# Side-chain preferences of a nanobody against a phage protein

A helical proline on the target, a phage protein, lay at the centre of the site, ringed by side chains from all three complementarity-determining regions (CDRs) of a nanobody binder. Beside it, a target loop rich in acidic and hydrophobic residues ran along the nanobody framework. All structures and effects on binding described here were computed by structure prediction, and none was measured in a laboratory.

Target sequence: MASTHKQDKRAARAKTKAKQNRVKRAAPEVELDPNDQRIDFESVDLTDLFKLMRDAEAISQQAMCKAFLSHPLLVLVFEQEGEEGAMDFILAALMEYREWSAGADETQALAWIESAEFQTDYVAASDEIAADNA

Starting nanobody: ELQLVESGGGLVQAGGSLTVSCAASGRTLSNLNMGWSRQAPGKERELVAVIDDDGLTLYADTVKGRFTISRDNAKNTLYLQMNSLKPEDTAMYYCAAFPQNPRREIYWGQGTQVTVSG

This is the structural model for those sequences.
């Protein structure tokens, strides 16, 4: 796990092609046409998203996670990639955020994500979003 | 039920400007996230910009500083102002609308063609 973080980050940002094991309509995952609705997120500038996350983090880590997970970009990623594919994007984006906001290296960013405190706040934020949408 | 119709595409010289619009009907946009994507021939569709219901925006690297996404909820319309256009901006431009709930399908328009010559 730890030895692949650079590769995972690049793979998650560059071209993670998650097989669609969750489709809205039982369609074959390999039939996405380049002229279809699939979006390449590789070239998106995350700086404005990171600024929102930093501002929310001044309130709490849970608020930062909520701002991140509820952002329109994340909604699009989740819809296109499904649960498993979105996690690759989420990991890469959170690592980049921690590098940008705190100057963390890759090992420090991953340790932060894996910490009990972060995981607790992340789950709480996810639960808030689900409740708001209920 | 929500219908999205893009307009305003056309032929423009490199360095020029163009505004494309997306008119919505059947439902108000006021609580929806909105966005623009584009697809050039032989390429994957790429995200251009998104805007949330409070007006917070995010852009693709290749358009940041040149393109501005905006919305007018009273007119139920989304806009993309494109300045300093380059031949690489040539694409079909698609409007999107989607609720905050990630389990909902994204609504797409039919697209409007932007062609940048030069």
């Amino acid at each position: 796990m730890a030895s692949t973080h650079k590769q995972d980050k690049r793979a998650a940002r560059a071209k993670t092609k998650a097989k669609q094991n969750r489709v809205k309509r039982a369609a074959p995952e390999v039939e996405l046409d380049p002229n279809d609705q699939r979006i390449d997120f590789e070239s998106v500038d995350l700086t404005d998203l990171f600024k929102l996350m930093r501002d929310a983090e001044a309130i709490s880590q849970q608020a930062m996670c909520k701002a991140f997970l509820s952002h329109p970009l994340l909604v699009l990623v989740f819809e296109q990639e499904g649960e498993e594919g979105a996690m690759d994007f989420i990991l890469a984006a959170l690592m980049e955020y921690r590098e940008w906001s705190a100057g963390a290296d890759e090992t420090q960013a991953l340790a932060w994500i894996e910490s009990a405190e972060f995981q607790t706040d992340y789950v709480a934020a996810s639960d808030e979003i689900a409740a708001d949408n209920a | 039920e929500l219908q999205l119709v893009e307009s305003g595409g056309g032929l423009v010289q490199a360095g020029g400007s163009l505004t494309v619009s997306c008119a919505a009907s059947g439902r108000t946009l006021s609580n929806l996230n909105m966005g623009w994507s584009r697809q050039a021939p032989g390429k994957e569709r790429e995200l251009v910009a998104v805007i949330d219901d409070d007006g917070l925006t995010l852009y693709a690297d290749t358009v940041k500083g040149r393109f501005t996404i905006s919305r007018d909820n009273a007119k139920n319309t989304l806009y993309l102002q494109m300045n300093s256009l380059k031949p690489e901006d040539t694409a079909m431009y698609y409007c999107a609308a989607f609720p905050q709930n990630p389990r909902r399908e994204i609504y797409w328009g039919q697209g409007t063609q932007v062609t940048v010559s030069g």

Residues are numbered sequentially along each chain, not by an antibody scheme. Each variant was built on and compared with the reference, the best design up to that point.

## The CDR2 strand and the CDR3 rim

L58Y was of interest because it was predicted to impair binding severely. In the starting design, Leu58 of CDR2 nestled against the target's Val44, His71 and Leu73. With tyrosine there, the binder could not be placed reliably on the target, which suggested that the space suited a branched aliphatic side chain better than a longer, hydroxyl-bearing ring.

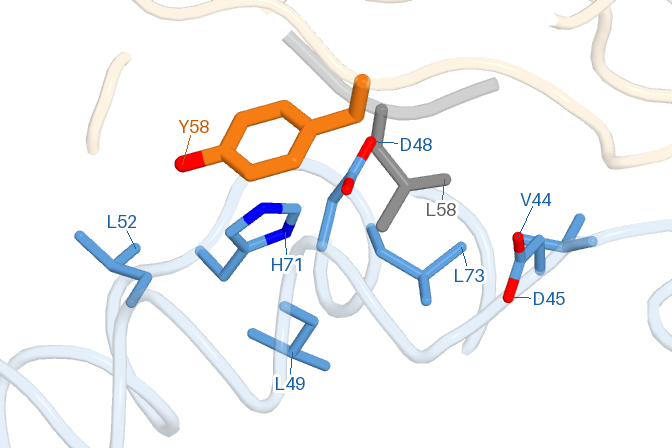
L58Y, with the old side chain in gray, the new one in orange and target residues, including Val44, His71 and Leu73, in blue. In every panel, a dashed line is a polar contact in that particular model; the text counts only contacts that most of the models share.

Carrying N101G, the binder was predicted to bind much like the reference. Asn101 in CDR3 only grazed the target's Glu79 and Asn133, and glycine made similarly marginal contact with Val75 and Asn133. The asparagine side chain apparently contributed little, and the starting design remained the reference.

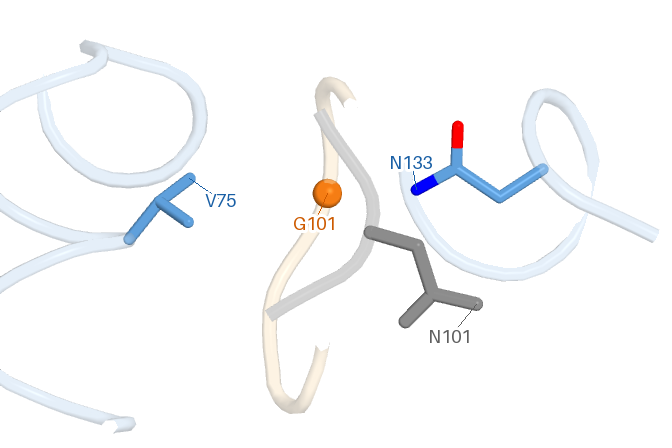
N101G beside the target's Val75 and Asn133.

## The surfaces around the target's Pro72 and Asp45

With N33S and R104S together, the modelled binder held the target far less firmly. Asn33 in CDR1 had rested on the target's Pro72, while Arg104 in CDR3 had hydrogen-bonded through its backbone to the target's Glu79. Both side chains became shorter, and no dependable complex emerged. The loss could not be assigned to either mutation alone.

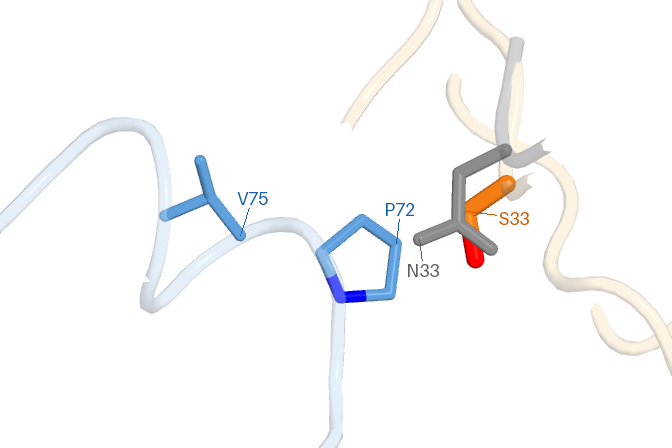
N33S near the target's Pro72 and Val75.

N33Y merited attention because it improved predicted binding. Tyr33 kept the contact that asparagine had made with the target's Pro72, extended it to Val75 and formed a hydrogen bond to the backbone of Ser70. Tyrosine probably suited this patch because its ring could cover nonpolar surface while its hydroxyl reached a polar backbone group. This variant became the reference.

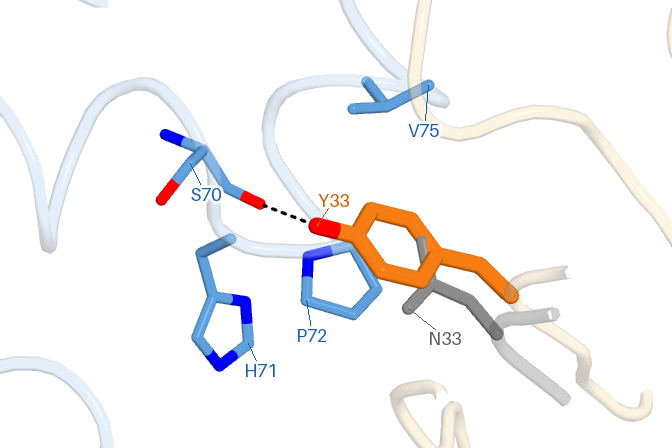
N33Y with the target's Ser70, His71, Pro72 and Val75.

Carrying Y59R, the binder was expected to bind far worse than the reference. Tyr59 in CDR2 had made a backbone-to-backbone hydrogen bond with the target's Asp45, whereas the arginine variant had no trustworthy bound arrangement. Arginine offers the same backbone groups, so that contact did not explain the result. The aromatic ring may have helped hold the strand in position.

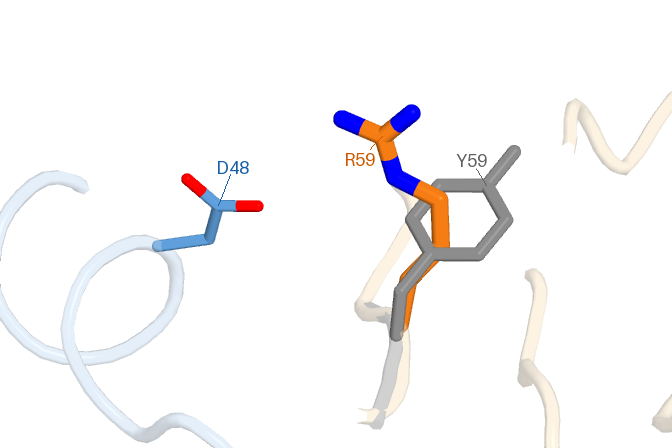
Y59R near the target's Asp48.

With Y33L, the binder's computed hold on the target was far weaker. The prediction gave no reliable complex once Tyr33, with its contacts to the target's Ser70, Pro72 and Val75, was replaced. Leucine is nonpolar but has neither a flat ring nor a hydrogen-bonding tip, so hydrophobicity alone appeared insufficient at this CDR1 position. Tyr33 was retained.

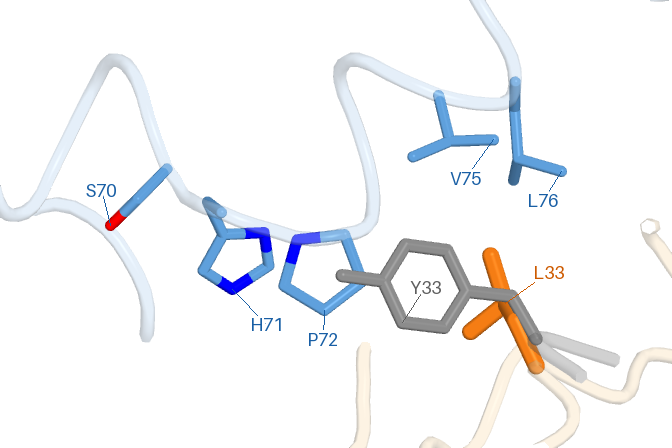
Y33L with the target's Ser70, His71, Pro72, Val75 and Leu76.

D52L was notable because it sharply reduced predicted binding. Asp52 in CDR2 had lain against the target's Pro72, and the leucine variant could not be positioned with confidence. Leucine would ordinarily be a reasonable partner for a proline ring, so this contact did not account for the loss. Aspartate's smaller size or its polarity may have supported the shape of the CDR2 loop.

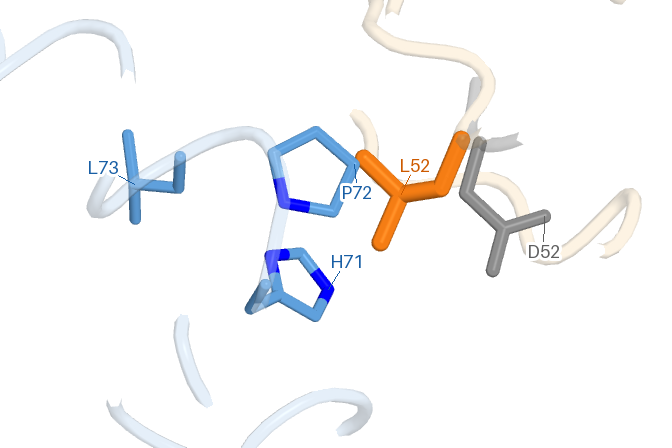
D52L laid onto the earlier design's pose, beside the target's His71, Pro72 and Leu73.

Carrying V50F and F98M, the binder bound far worse than the reference in the prediction. Val50 in CDR2 had touched the target's Pro72, and Phe98 in CDR3 had covered Pro72, Val75 and Leu76. The variant's placement was uncertain. Added bulk at position 50 could have crowded the proline, and methionine could have covered the helix less well than a rigid ring, but the effects were not separated.

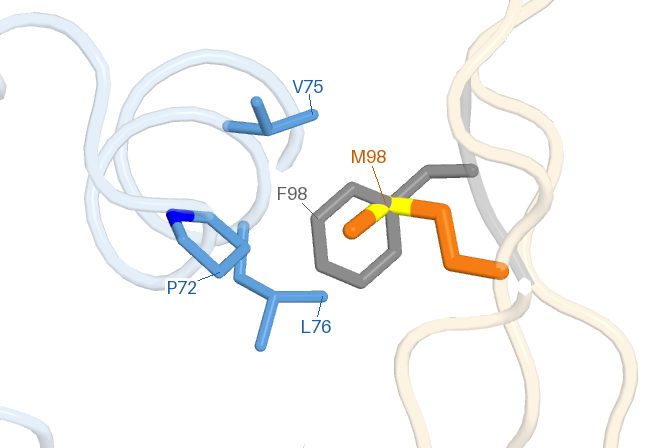
F98M beside the target's Pro72, Val75 and Leu76.

With Y59K, the binder was predicted to hold the target much less firmly. As with arginine, no credible complex remained in which to assess the backbone bond to the target's Asp45. Both flexible, positively charged replacements thus fared poorly next to an acidic stretch of the target, consistent with a structural role for Tyr59 that complementary charge could not replace.

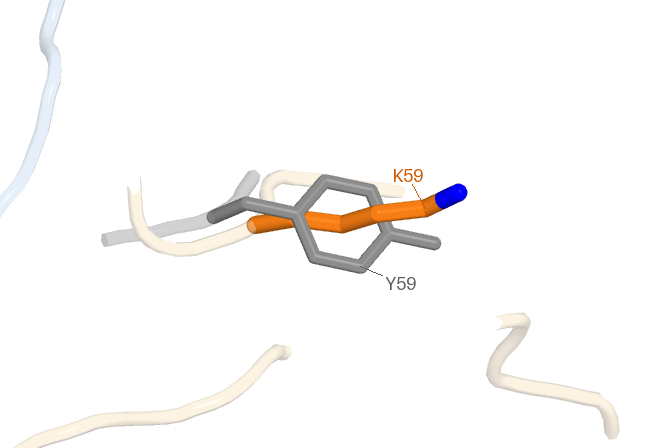
Y59K, with no target residue close enough to be drawn.

## CDR3 and the edges of the site

E105G deserved a look because it strengthened modelled binding. Glu105 in CDR3 had made only glancing contact with the target's Glu79, whereas Gly105 formed a backbone hydrogen bond to it. Removing a negative charge near that carboxylate probably helped, and glycine's conformational freedom may have let the backbone turn toward it. The mutation joined N33Y in the reference.

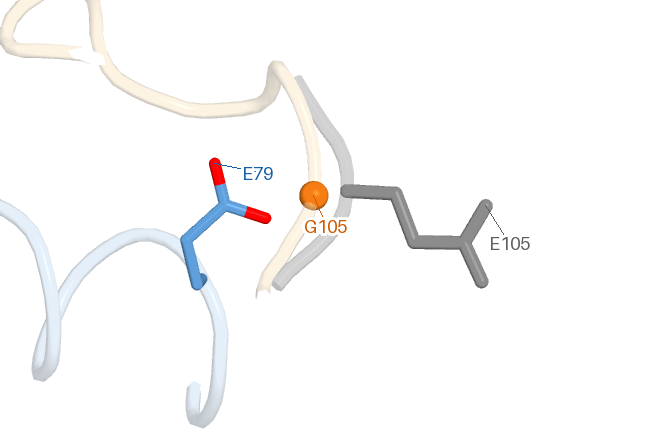
E105G beside the target's Glu79.

Carrying G105M, the binder was computed to bind far worse than the new reference. The backbone hydrogen bond to the target's Glu79 gave way to a faint contact, and framework residue Asp61 lost its packing against the target's Ser43. Since methionine is uncharged, glycine's advantage seemed to involve its small size or flexibility as well as any relief from charge repulsion.

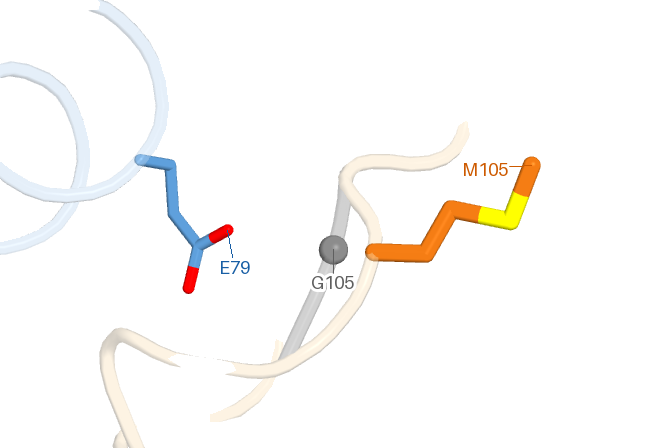
G105M beside the target's Glu79.

With L56N and N101H, the binder held the target far more firmly in the prediction. Asn56 in CDR2 kept the contact that leucine had made with the target's Leu52. In CDR3, Asn101 had by this stage lain against the target's Asn133, and His101 preserved that packing while adding a hydrogen bond. The binder's Leu58 also gained contacts with the target's Leu46 and Asp48. The imidazole's hydrogen bond and a closer seating of CDR2 were both plausible causes, though neither mutation was tested alone. Both were carried forward.

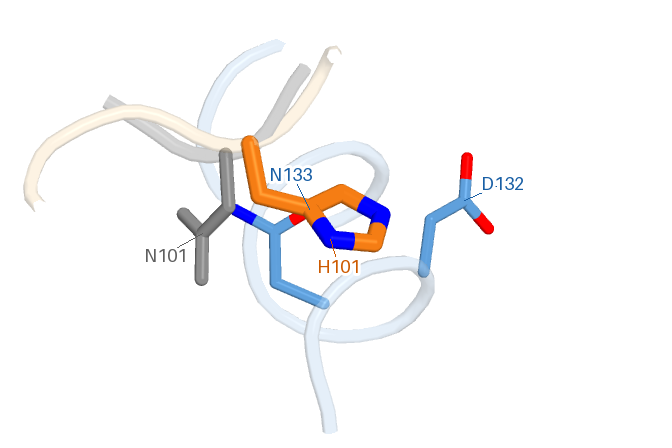
N101H with the target's Asp132 and Asn133.

R103G was informative because it left predicted binding about the same. Arg103 in CDR3 had made a backbone hydrogen bond to the target's Glu79 and a salt bridge with Glu83. Glycine kept the hydrogen bond and lost the bridge, while the binder's Pro102 gained contact with Glu79. The bridge may have been worth little, or the new packing may have offset its loss. The reference kept Arg103.

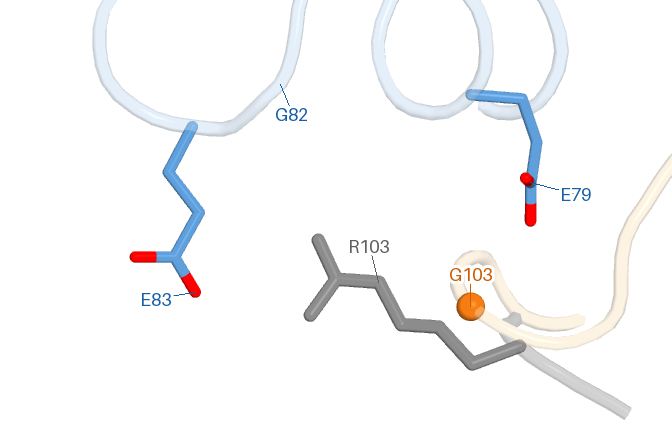
R103G with the target's Glu79, Gly82 and Glu83.

## The CDR2 face

Carrying D52L and G105A, the binder was predicted to fall far below the reference in binding. Asp52 had contacted the target's Pro72, and the Gly105 backbone had bonded to its Glu79, but the variant yielded no reliable arrangement. D52L had already been very damaging alone in an earlier reference and could have sufficed here, so tolerance for alanine at position 105 remained unknown.

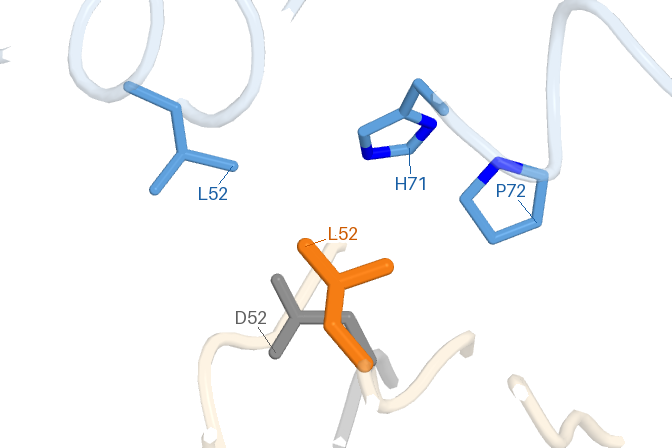
The binder's D52L near the target's Leu52, His71 and Pro72.

With I51W and D52Y, the modelled grip on the target was much weaker. In CDR2, Ile51 had scarcely reached the target's Pro72, while Asp52 had sat against it. The complex became uncertain with large aromatic residues at these adjacent positions. They may have crowded the proline or distorted CDR2, and either mutation could have been responsible.

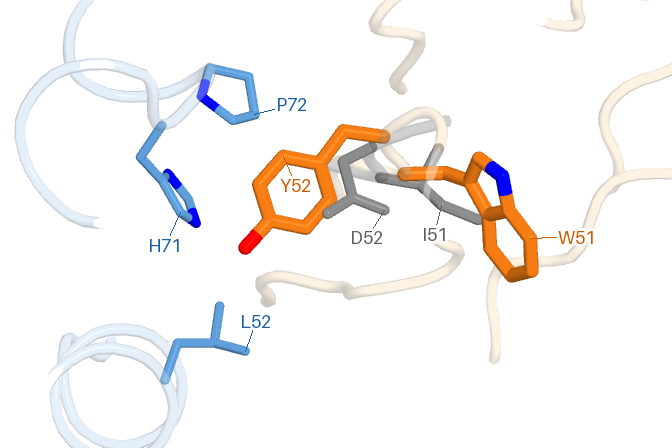
I51W and D52Y near the target's Leu52, His71 and Pro72.

L58N drew attention because it greatly weakened predicted binding. In the reference, Leu58 was surrounded by the target's Val44, Leu46, Asp48, Leu49, His71 and Leu73. The variant adopted a different pose, in which Asn58 hydrogen-bonded to the target's Thr107. A polar amide was presumably a poor occupant of the largely nonpolar pocket. Together with L58Y, this suggested that both shape and hydrophobicity mattered there.

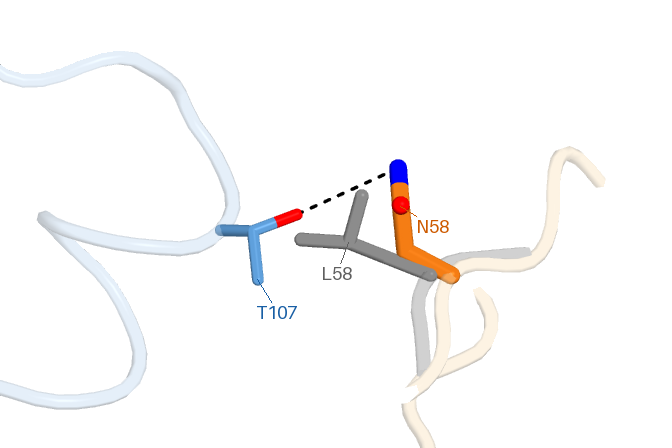
L58N near the target's Thr107, with the old binder laid onto the new pose.

## The interface as a whole

The best design carried N33Y, L56N, N101H and E105G. It was predicted to bind far better than the starting nanobody, and its interface was modelled with confidence.

Final nanobody: ELQLVESGGGLVQAGGSLTVSCAASGRTLSNLYMGWSRQAPGKERELVAVIDDDGNTLYADTVKGRFTISRDNAKNTLYLQMNSLKPEDTAMYYCAAFPQHPRRGIYWGQGTQVTVSG

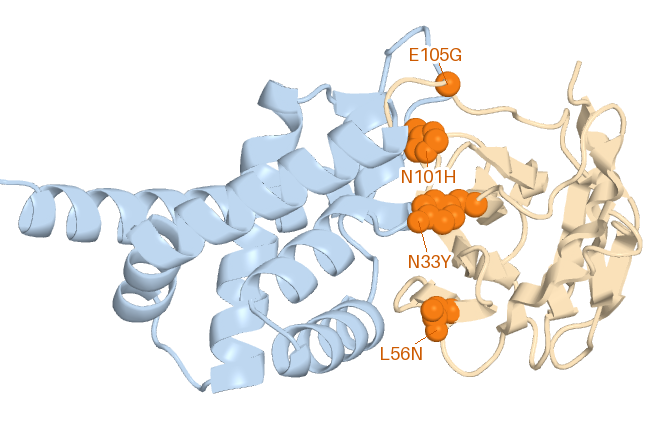
The whole final complex, with the target in pale blue, the binder in pale orange and the side chains that differ from the start as orange spheres.

The predictions favored a binder that fitted closely around the target's Pro72. Tyrosine at position 33 supplied a ring for that surface and a hydrogen bond to the target's Ser70 backbone, alongside the binder's compact Val50 and Asp52 and aromatic Phe98. Leucine at position 58 filled the neighbouring nonpolar pocket. Along the target's acidic loop, the binder's Arg45, Tyr59 and Asp61 paired backbone to backbone, Leu47 and Trp108 covered hydrophobic residues, and Lys64 formed salt bridges with the target's Asp45 and Asp48, although the framework positions were never varied.

Near the target's Glu79, the predictions favored hydrogen bonds from the CDR3 backbone, with glycine at position 105, while the arginine side chain at 103 appeared dispensable. His101 and Asn56 were favored as a pair. The changes to avoid, on this computed evidence, were tyrosine or asparagine at 58, leucine at 33 or 52, arginine or lysine at 59, and methionine at 105, along with the combinations that put large aromatic side chains at positions 50 to 52.